# Mutating a minibinder against ribonuclease VapC

The target is ribonuclease VapC: MIGLDTNVLVRYIMQDEAKQAAKATKLIEGLTAQEPGFITLVSVVELVWVLSSSYDLAREQVVQALDVILRSKQLVVDQAEHVVRALRAYGAGSADFADCLIERTAVAAGCTKTMTFDVGASKTAGMTLIQ

The starting binder is: DEEEAALIRYLLELAKEDAEAAIEALSNFTNEELSEFIEALLEELPEFSISEAFLIFQLIVILAKRKKKKKKKKKRFFKKRR

The two are predicted to dock like this:
């Protein structure tokens, strides 16, 4: 099992730099369910940010790209169950993906609530506003 | 369904031979129909490879960007007329 950096995923998904996209494609398509690529939680957050902010993709398009990754047998996403839940919340509302994932991973660790100063996160990501 | 899968296979073959022709073919669909294409790919991923799914995704992203550029040019043109 080999780790995949965010830029490898971006080159593969967006195909916007021909040489690196070709190398990323060869690497990813050579992976198997027996020898998969691994995607860390940090890289998931960075990937969503890059697609939405650097490539100006709509939330629906970002969700679609990650859904392809999550359904791929050759790719293993760290804590995929919680990533899926965070992705559903991201696609359904106006919350930042990082906030959704922070909340979901805190719940997975046994937290009863996640505290924030961000009014938006308290309304859309299931966090509790510090009063 | 079988008709939707056949259309997806056709578009994939077209994209492999001529990306511009595939983009033009996709431009004949509404945004709702394009969303249905992606949903069908996601439901039928065992039939389609990850690279095939992302090929259709990439063409739809290119088409969306071209529609945004056309809207910006029209807005600039009308502003300059004043």
């Amino acid at each position: 099992m080999i780790g995949l950096d965010t830029n490898v995923l971006v080159r593969y998904i967006m195909q916007d730099e021909a040489k690196q996209a070709a190398k990323a494609t060869k690497l990813i398509e050579g992976l198997t369910a027996q020898e998969p690529g691994f995607i860390t939680l940090v890289s998931v957050v960075e990937l969503v940010w890059v697609l939405s902010s650097s490539y100006d993709l709509a939330r629906e398009q970002v969700v679609q790209a990650l859904d392809v990754i999550l359904r791929s047998k050759q790719l293993v996403v760290d804590q995929a169950e919680h990533v899926v839940r965070a992705l559903r919340a991201y696609g359904a509302g106006s919350a930042d993906f990082a906030d959704c994932l922070i909340e979901r991973t805190a719940v997975a660790a046994g937290c009863t609530k996640t505290m924030t100063f961000d009014v938006g996160a308290s309304k859309t990501a299931g966090m509790t506003l510090i009063q | 369904d079988e008709e939707e899968a056949a259309l997806i296979r056709y578009l994939l073959e077209l994209a492999k031979e001529d990306a511009e022709a595939a983009i033009e073919a996709l431009s004949n669909f509404t945004n709702e129909e394009l969303s249905e294409f992606i949903e069908a790919l996601l439901e039928e991923l065992p039939e389609f490879s990850i690279s095939e799914a992302f090929l259709i995704f990439q063409l739809i992203v290119i088409l969306a960007k071209r529609k945004k550029k056309k809207k910006k040019k029209k807005k600039r043109f009308f502003k300059k007329r004043r």

All structures and changes in binding described here are computed predictions rather than measurements.

## Candidate 1

The starting binder is the first reference. Its Ile38 touches target Gln64, Ser51 hydrogen-bonds to target Glu29, Phe57 covers target Ile13, Gln61, Gln64 and Ala65, and Val61 meets target Leu57. Is complex formation favoured by mutating isoleucine 38 to threonine, serine 51 to methionine, phenylalanine 57 to valine and valine 61 to histidine?

It is predicted to be strongly disfavoured, and the reference stays. No reliable pose emerges. Shrinking Phe57 may cost considerable packing, but four simultaneous mutations obscure the cause.

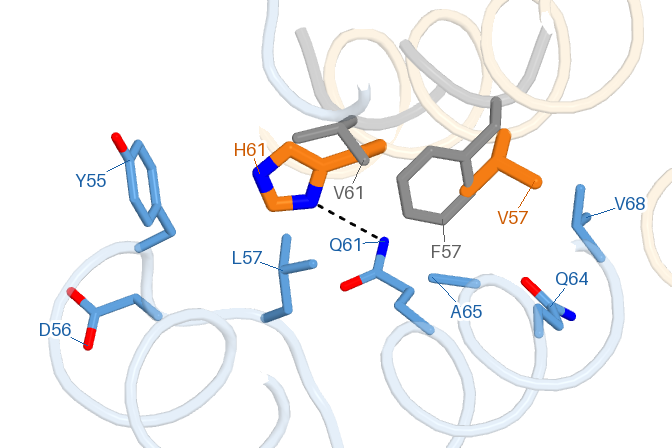
Phenylalanine 57 to valine and valine 61 to histidine near target Leu57, Gln61 and Ala65, with old side chains gray, new ones orange and target residues blue. In every panel, a dashed line is a polar contact in that particular model; some don't hold up in repeat predictions, and the text doesn't count them.

## Candidate 2

Binder Gln58, in helix 4, hydrogen-bonds to the backbone of target Ile13 and touches target Gln15. Does glutamine 58 to arginine improve binding over the reference?

Yes, predicted binding improves greatly, making this the reference. Arginine keeps both contacts and adds target Met14, probably because its longer chain can pack while donating the hydrogen bond.

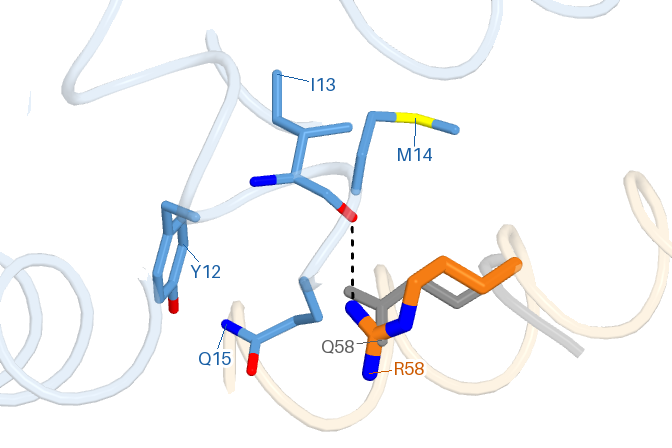
Glutamine 58 to arginine beside target Ile13, Met14 and Gln15.

## Candidate 3

Binder Lys67, in helix 4, has no lasting target contact. Will lysine 67 to asparagine let the binder engage more strongly?

No, predicted engagement is about as strong, so the reference stands. Asparagine grazes target Gln61 and the pose shifts, apparently trading comparable contacts.

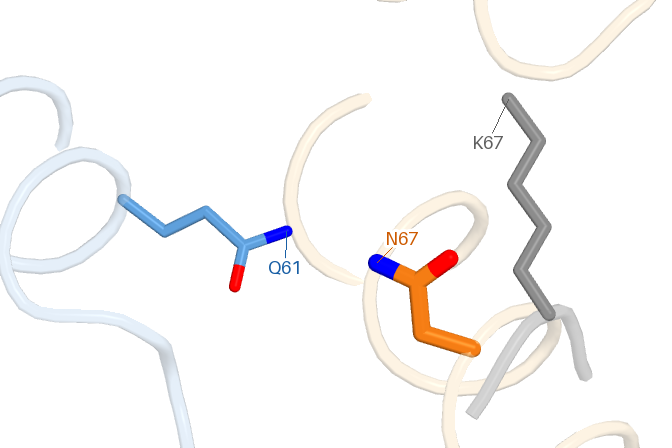
Lysine 67 to asparagine near target Gln61.

## Candidate 4

Binder Ser35 hydrogen-bonds to target Glu60, while binder Phe57, Ile60 and Val61 lie around target Leu57 and Gln61. Are serine 35 to asparagine, phenylalanine 57 to valine, isoleucine 60 to serine and valine 61 to isoleucine favourable together?

No, they are predicted to be very unfavourable and are dropped. The pose shifts, Asn35 loses the hydrogen bond, and Val57 retains only target Ile13 and Ala65. These losses seem to outweigh binder Ile61's new contacts with target Met14 and Tyr55.

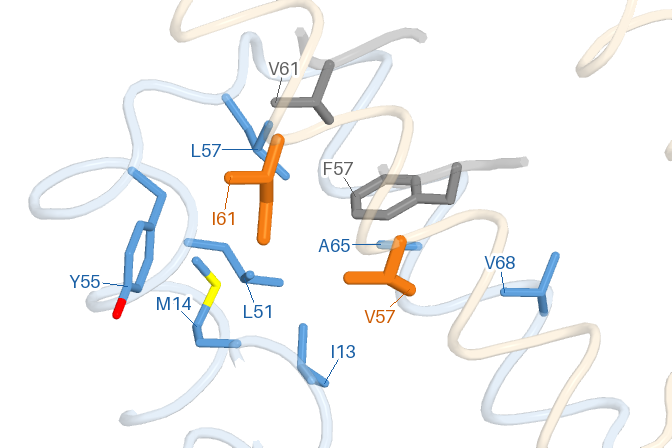
Phenylalanine 57 to valine and valine 61 to isoleucine near target Ile13, Met14 and Tyr55.

## Candidate 5

Binder Leu42 rests on target Asp67, Val68 and Arg71, and Arg58 on target residues 13 to 15. Binder Glu43 and Ala64 only skim the target. Can a candidate with leucine 42 to isoleucine, glutamate 43 to tyrosine, arginine 58 to valine and alanine 64 to proline out-bind the reference?

No, it falls far short in the prediction and is discarded. Its placement is uncertain. Valine cannot supply arginine's hydrogen bond, and proline may disrupt helix 4.

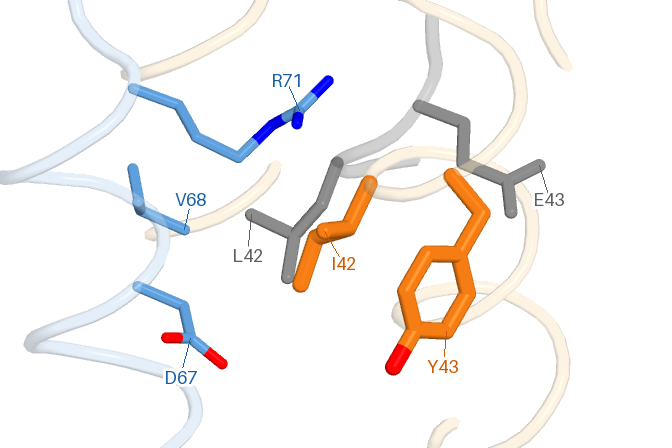
Leucine 42 to isoleucine and glutamate 43 to tyrosine near target Asp67, Val68 and Arg71.

## Candidate 6

Binder Ile50, in helix 4, contacts target Tyr12, Ser72 and Gln74. Is complex formation favoured or disfavoured by isoleucine 50 to leucine?

Neither: predicted formation is essentially unaffected, and the reference remains. Leucine also reaches target Leu75, but the two similarly sized hydrophobic residues seem interchangeable here.

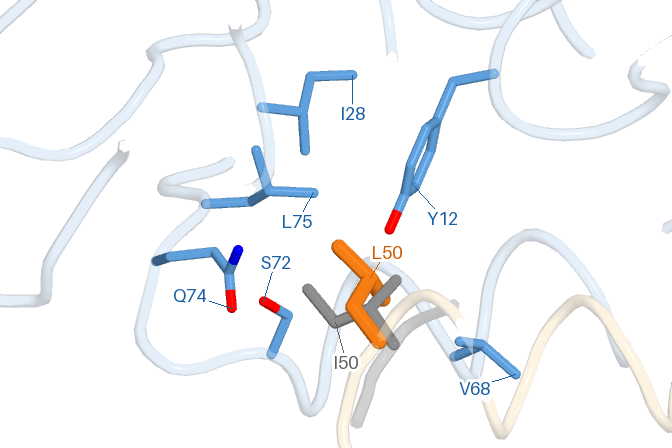
Isoleucine 50 to leucine among target Tyr12, Ser72, Gln74 and Leu75.

## Candidate 7

Binder Ile38, in helix 3, leans against target Gln64. Does isoleucine 38 to leucine improve binding?

No, predicted binding is on a par, so isoleucine stays. Leucine keeps the contact. A new salt bridge from binder Glu39 to target Arg71 may be offset by hydrogen bonds lost elsewhere.

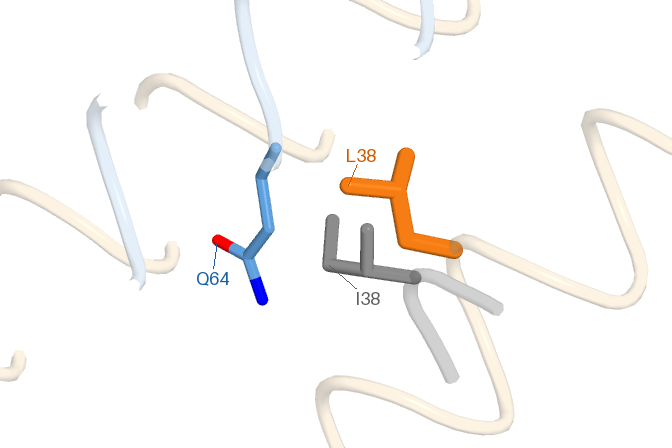
Isoleucine 38 to leucine beside target Gln64.

## Candidate 8

Binder Leu42 and Leu45 flank target Arg71, Lys68 grazes target Asp56, and Phe54 nestles among target Tyr12, Ile13, Ala65, Val68 and Ile69. Will leucine 42 to glutamate, leucine 45 to phenylalanine, phenylalanine 54 to leucine and lysine 68 to leucine strengthen engagement?

No, predicted engagement is far weaker, and none is kept. In a shifted pose, binder Glu42 approaches the like-charged target Asp67, and Leu54 retains only target Tyr12. Repulsion and lost packing could both contribute.

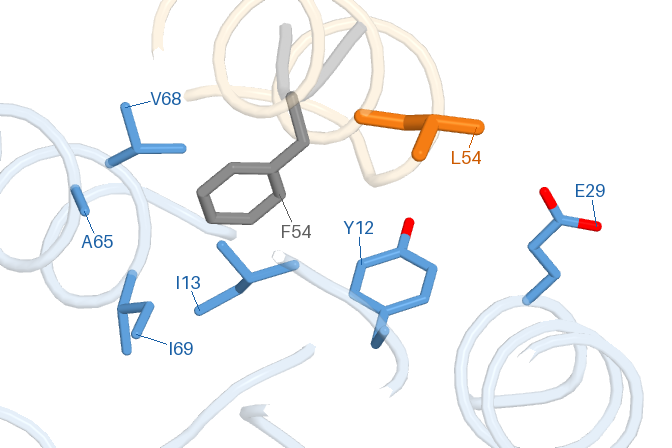
Phenylalanine 54 to leucine near target Tyr12, Ile13, Val68 and Ile69.

## Candidate 9

Binder Ile38 still sits against target Gln64. Is isoleucine 38 to methionine favourable for binding?

Yes, it is predicted to be favourable, and this becomes the reference. Methionine touches the same residue, so the contacts do not explain the gain. Its flexible, unbranched chain may simply fit better than isoleucine or leucine.

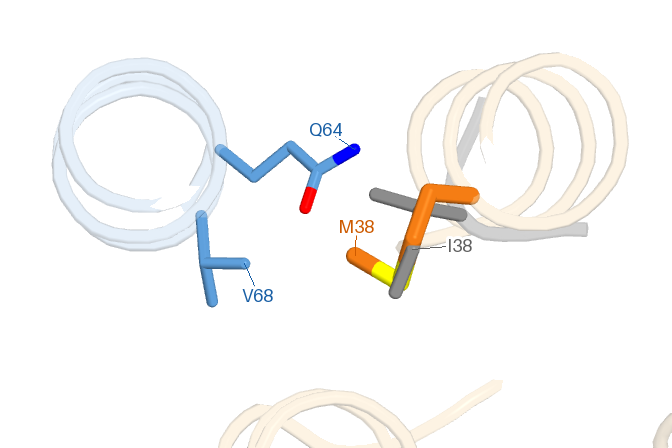
Isoleucine 38 to methionine near target Gln64 and Val68.

## Candidate 10

Binder Ile50 now touches target Tyr12, Val68 and Ser72. Can the isoleucine 50 to threonine candidate out-bind the reference?

No, it is predicted to fall short and is set aside. As the pose shifts, threonine moves to target Ile28 and Glu29 and hydrogen-bonds to target Gln74. In this candidate, that bond apparently fails to repay the contacts lost here and along binder helix 3.

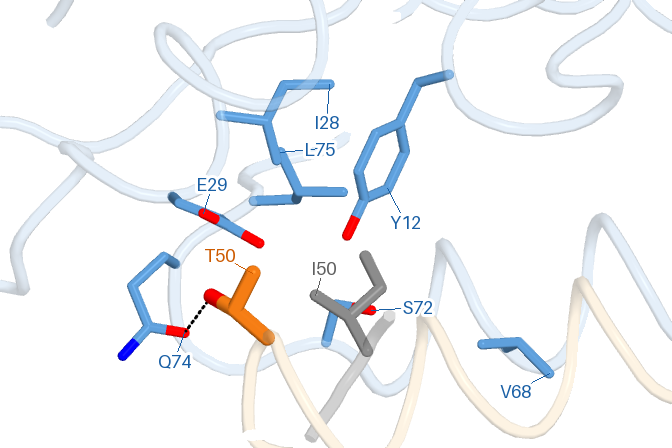
Isoleucine 50 to threonine near target Tyr12, Ile28, Glu29 and Gln74.

## Candidate 11

Binder Phe54, in helix 4, fills the space between target Tyr12, Ile13, Ala65 and Val68. Is complex formation favoured by phenylalanine 54 to methionine?

It is strongly disfavoured in the prediction, so phenylalanine stays. The pose shifts, and methionine touches only target Tyr12 and Gln15. Hydrophobicity alone seems insufficient, and the broad, rigid ring probably matters.

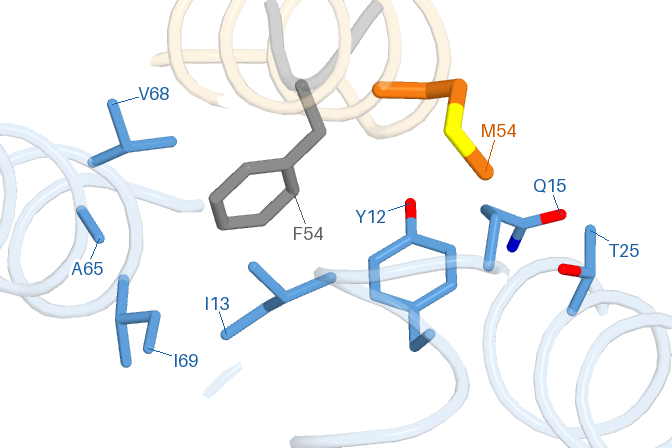
Phenylalanine 54 to methionine near target Tyr12, Ile13, Gln15 and Val68.

## Candidate 12

Binder Glu39 pairs with target Arg71 but lies near the like-charged target Asp67. Binder Glu43 grazes that arginine, loop residue Leu45 rests on it, and Ile50 contacts target Tyr12, Val68 and Ser72. Do glutamate 39 to asparagine, glutamate 43 to aspartate, leucine 45 to methionine and isoleucine 50 to leucine improve binding?

Yes, predicted binding improves, and all four enter the reference. Binder Asn39 and Ser35 gain hydrogen bonds to target Gln64, Met45 stays on target Arg71, and Leu50 reaches target Leu75. Trading repulsion for hydrogen bonds may help, though no single mutation can be credited.

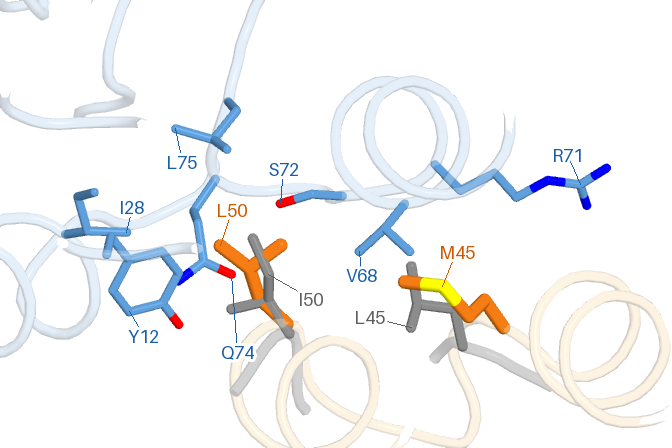
Isoleucine 50 to leucine and leucine 45 to methionine near target Tyr12, Arg71 and Leu75.

## Candidate 13

Binder Phe57, in helix 4, spans target Ile13, Leu57, Gln61 and Ala65. Will phenylalanine 57 to leucine strengthen engagement?

No, predicted engagement is much weaker, and the reference holds. The new leucine trades target Leu57 and Gln61 for Tyr12 and Val68, while binder Ser35 loses its hydrogen bonds. The larger ring probably holds the binder in register.

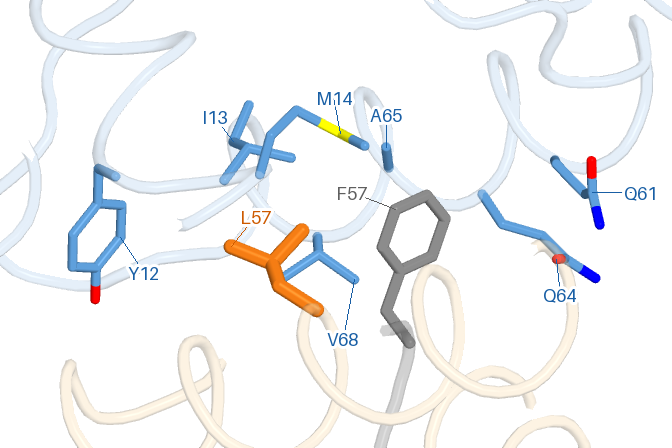
Phenylalanine 57 to leucine near target Tyr12, Ile13, Gln61 and Ala65.

## Candidate 14

Binder Asn39 hydrogen-bonds to target Gln64, Leu50 and Phe54 share target Tyr12 and Val68, and Arg58 bonds to the backbone of target Ile13. Are asparagine 39 to serine, leucine 50 to phenylalanine, phenylalanine 54 to tyrosine and arginine 58 to asparagine favourable?

No, the set is predicted to be highly unfavourable and is dropped. The binder docks differently, Ser39 and Asn58 lose steady contact, and Tyr54 touches only target Gln15. Its hydroxyl may suit the hydrophobic pocket poorly, although the effects cannot be separated.

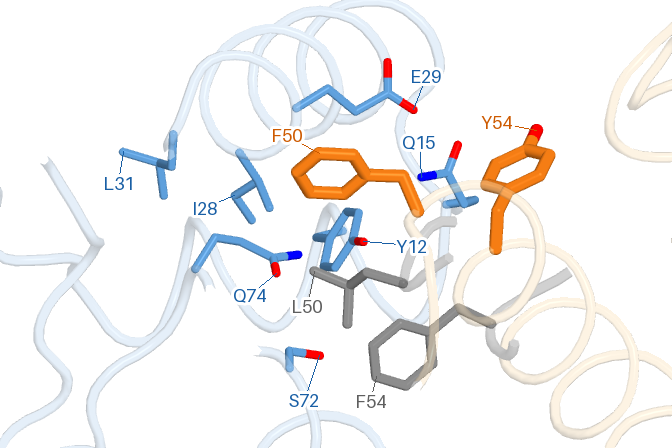
Leucine 50 to phenylalanine and phenylalanine 54 to tyrosine near target Tyr12, Gln15 and Ile28.

## Candidate 15

Binder Glu36 and Phe37 have no lasting target contacts, Leu42 meets target Gln64, Asp67, Val68 and Arg71, and Ala64 skims target Gln61. Can glutamate 36 to glutamine, phenylalanine 37 to isoleucine, leucine 42 to isoleucine and alanine 64 to isoleucine beat the reference?

Yes, they are predicted to, and this candidate replaces it. The contacts are unchanged and leave the gain unexplained. Ile42's presence here suggests that candidate 5 suffered from its other mutations.

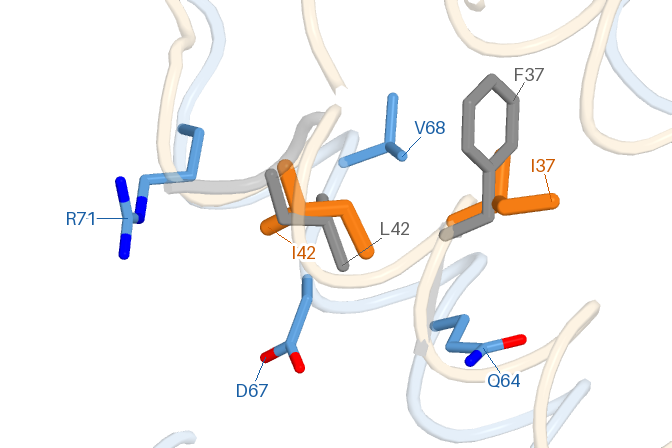
Leucine 42 to isoleucine and phenylalanine 37 to isoleucine, shown with target Gln64, Asp67, Val68 and Arg71.

## Candidate 16

Binder Ser51, in helix 4, makes a backbone hydrogen bond with target Tyr12. Is complex formation favoured by serine 51 to glycine?

Predicted formation is about the same, so serine stays. Glycine preserves the bond, suggesting that the side chain contributes little.

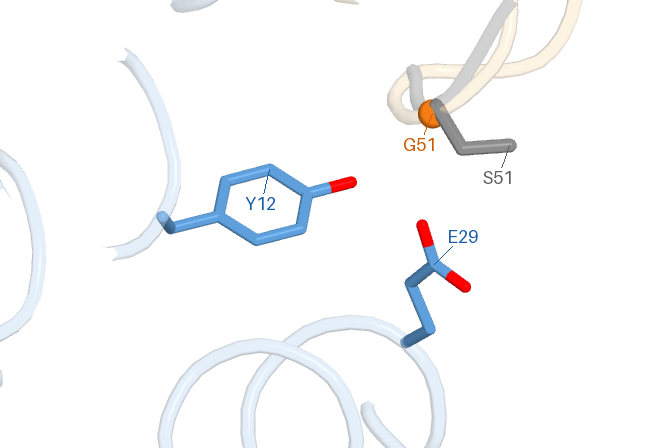
Serine 51 to glycine near target Tyr12 and Glu29.

## Candidate 17

Binder Met45 touches target Val68 and Arg71, Leu50 and Ser51 meet target Tyr12, and Val61 contacts target Leu57. Do methionine 45 to leucine, leucine 50 to threonine, serine 51 to arginine and valine 61 to asparagine improve binding?

No, predicted binding is level, and the reference stands. Thr50 loses target Leu75 but hydrogen-bonds to target Ser72 and Gln74, Arg51 reaches target Glu29, and Asn61 bonds to target Gln61. These gains may explain why threonine is tolerated here, unlike in candidate 10.

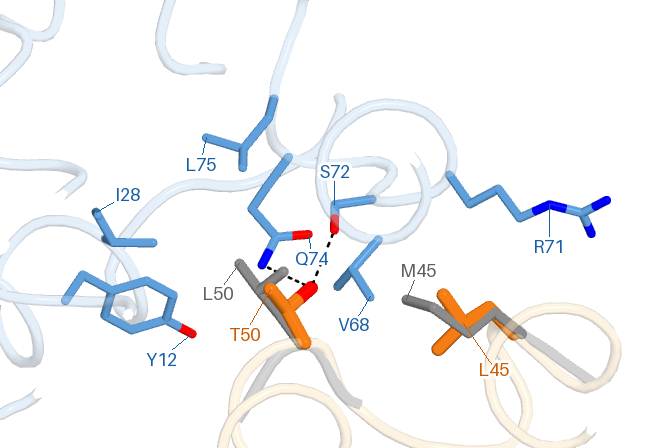
Leucine 50 to threonine and methionine 45 to leucine near target Arg71, Ser72 and Gln74.

## Candidate 18

Binder Met38 touches target Gln64, Phe54 and Phe57 share target Ile13 and Ala65, and Ile60 grazes target Gln61. Will methionine 38 to alanine, phenylalanine 54 to leucine, phenylalanine 57 to methionine and isoleucine 60 to phenylalanine strengthen engagement?

No, predicted engagement is far weaker, and all are discarded. No dependable pose is found. Losing both central rings is a likely cause, since replacing either alone is costly.

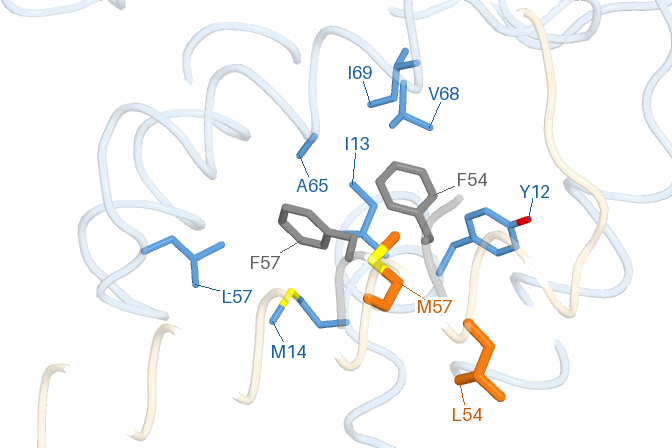
Phenylalanine 57 to methionine and phenylalanine 54 to leucine, overlaid on the reference pose near target Ile13, Ala65 and Val68.

## Candidate 19

Binder Ala40, in helix 3, makes no steady target contact. Is alanine 40 to valine favourable?

It is predicted to be neutral, and alanine stays. Valine also makes no steady contact, which probably explains the tie.

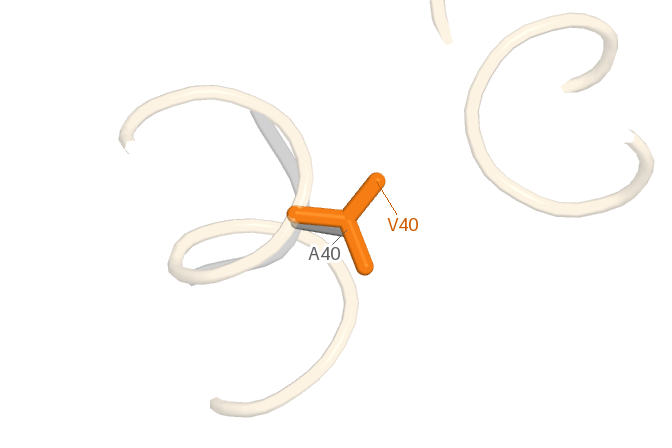
Alanine 40 to valine, with no target residue close enough to draw.

## What VapC wants from a binder

The best design is candidate 15, which also carries the mutations of candidates 2, 9 and 12. It has a confidently modelled interface and is predicted to bind far better than the starting binder.

Its sequence is: DEEEAALIRYLLELAKEDAEAAIEALSNFTNEELSQIMNALIDEMPEFSLSEAFLIFRLIVILIKRKKKKKKKKKRFFKKRR

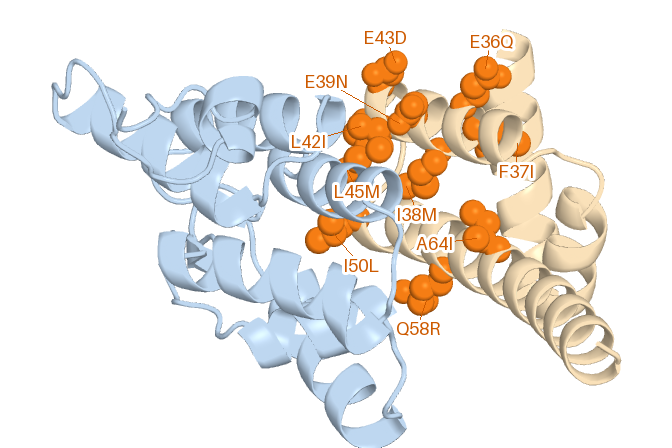
The final complex, with the target pale blue, the binder pale orange and side chains that differ from the start as orange spheres.

In binder helix 4, the predictions favour phenylalanines at 54 and 57, covering the largely hydrophobic surface around target Tyr12, Ile13, Ala65 and Val68. They favour arginine at 58, reaching the backbone of target Ile13, and leucine or isoleucine at 50.

In helix 3 and the following loop, they favour methionine at 38 and aliphatic side chains at 42 and 45, against target Gln64, Val68 and Arg71. The best design adds neutral hydrogen-bonding residues at 35 and 39 and a salt bridge from Asp43 to target Arg71, though none is tested alone. Binder positions 40, 51 and 67 appear tolerant.

Above all, the predictions disfavour replacing either central phenylalanine. With less certainty, they also argue against shortening Arg58, putting proline in helix 4 and placing negative charge beside target Asp67.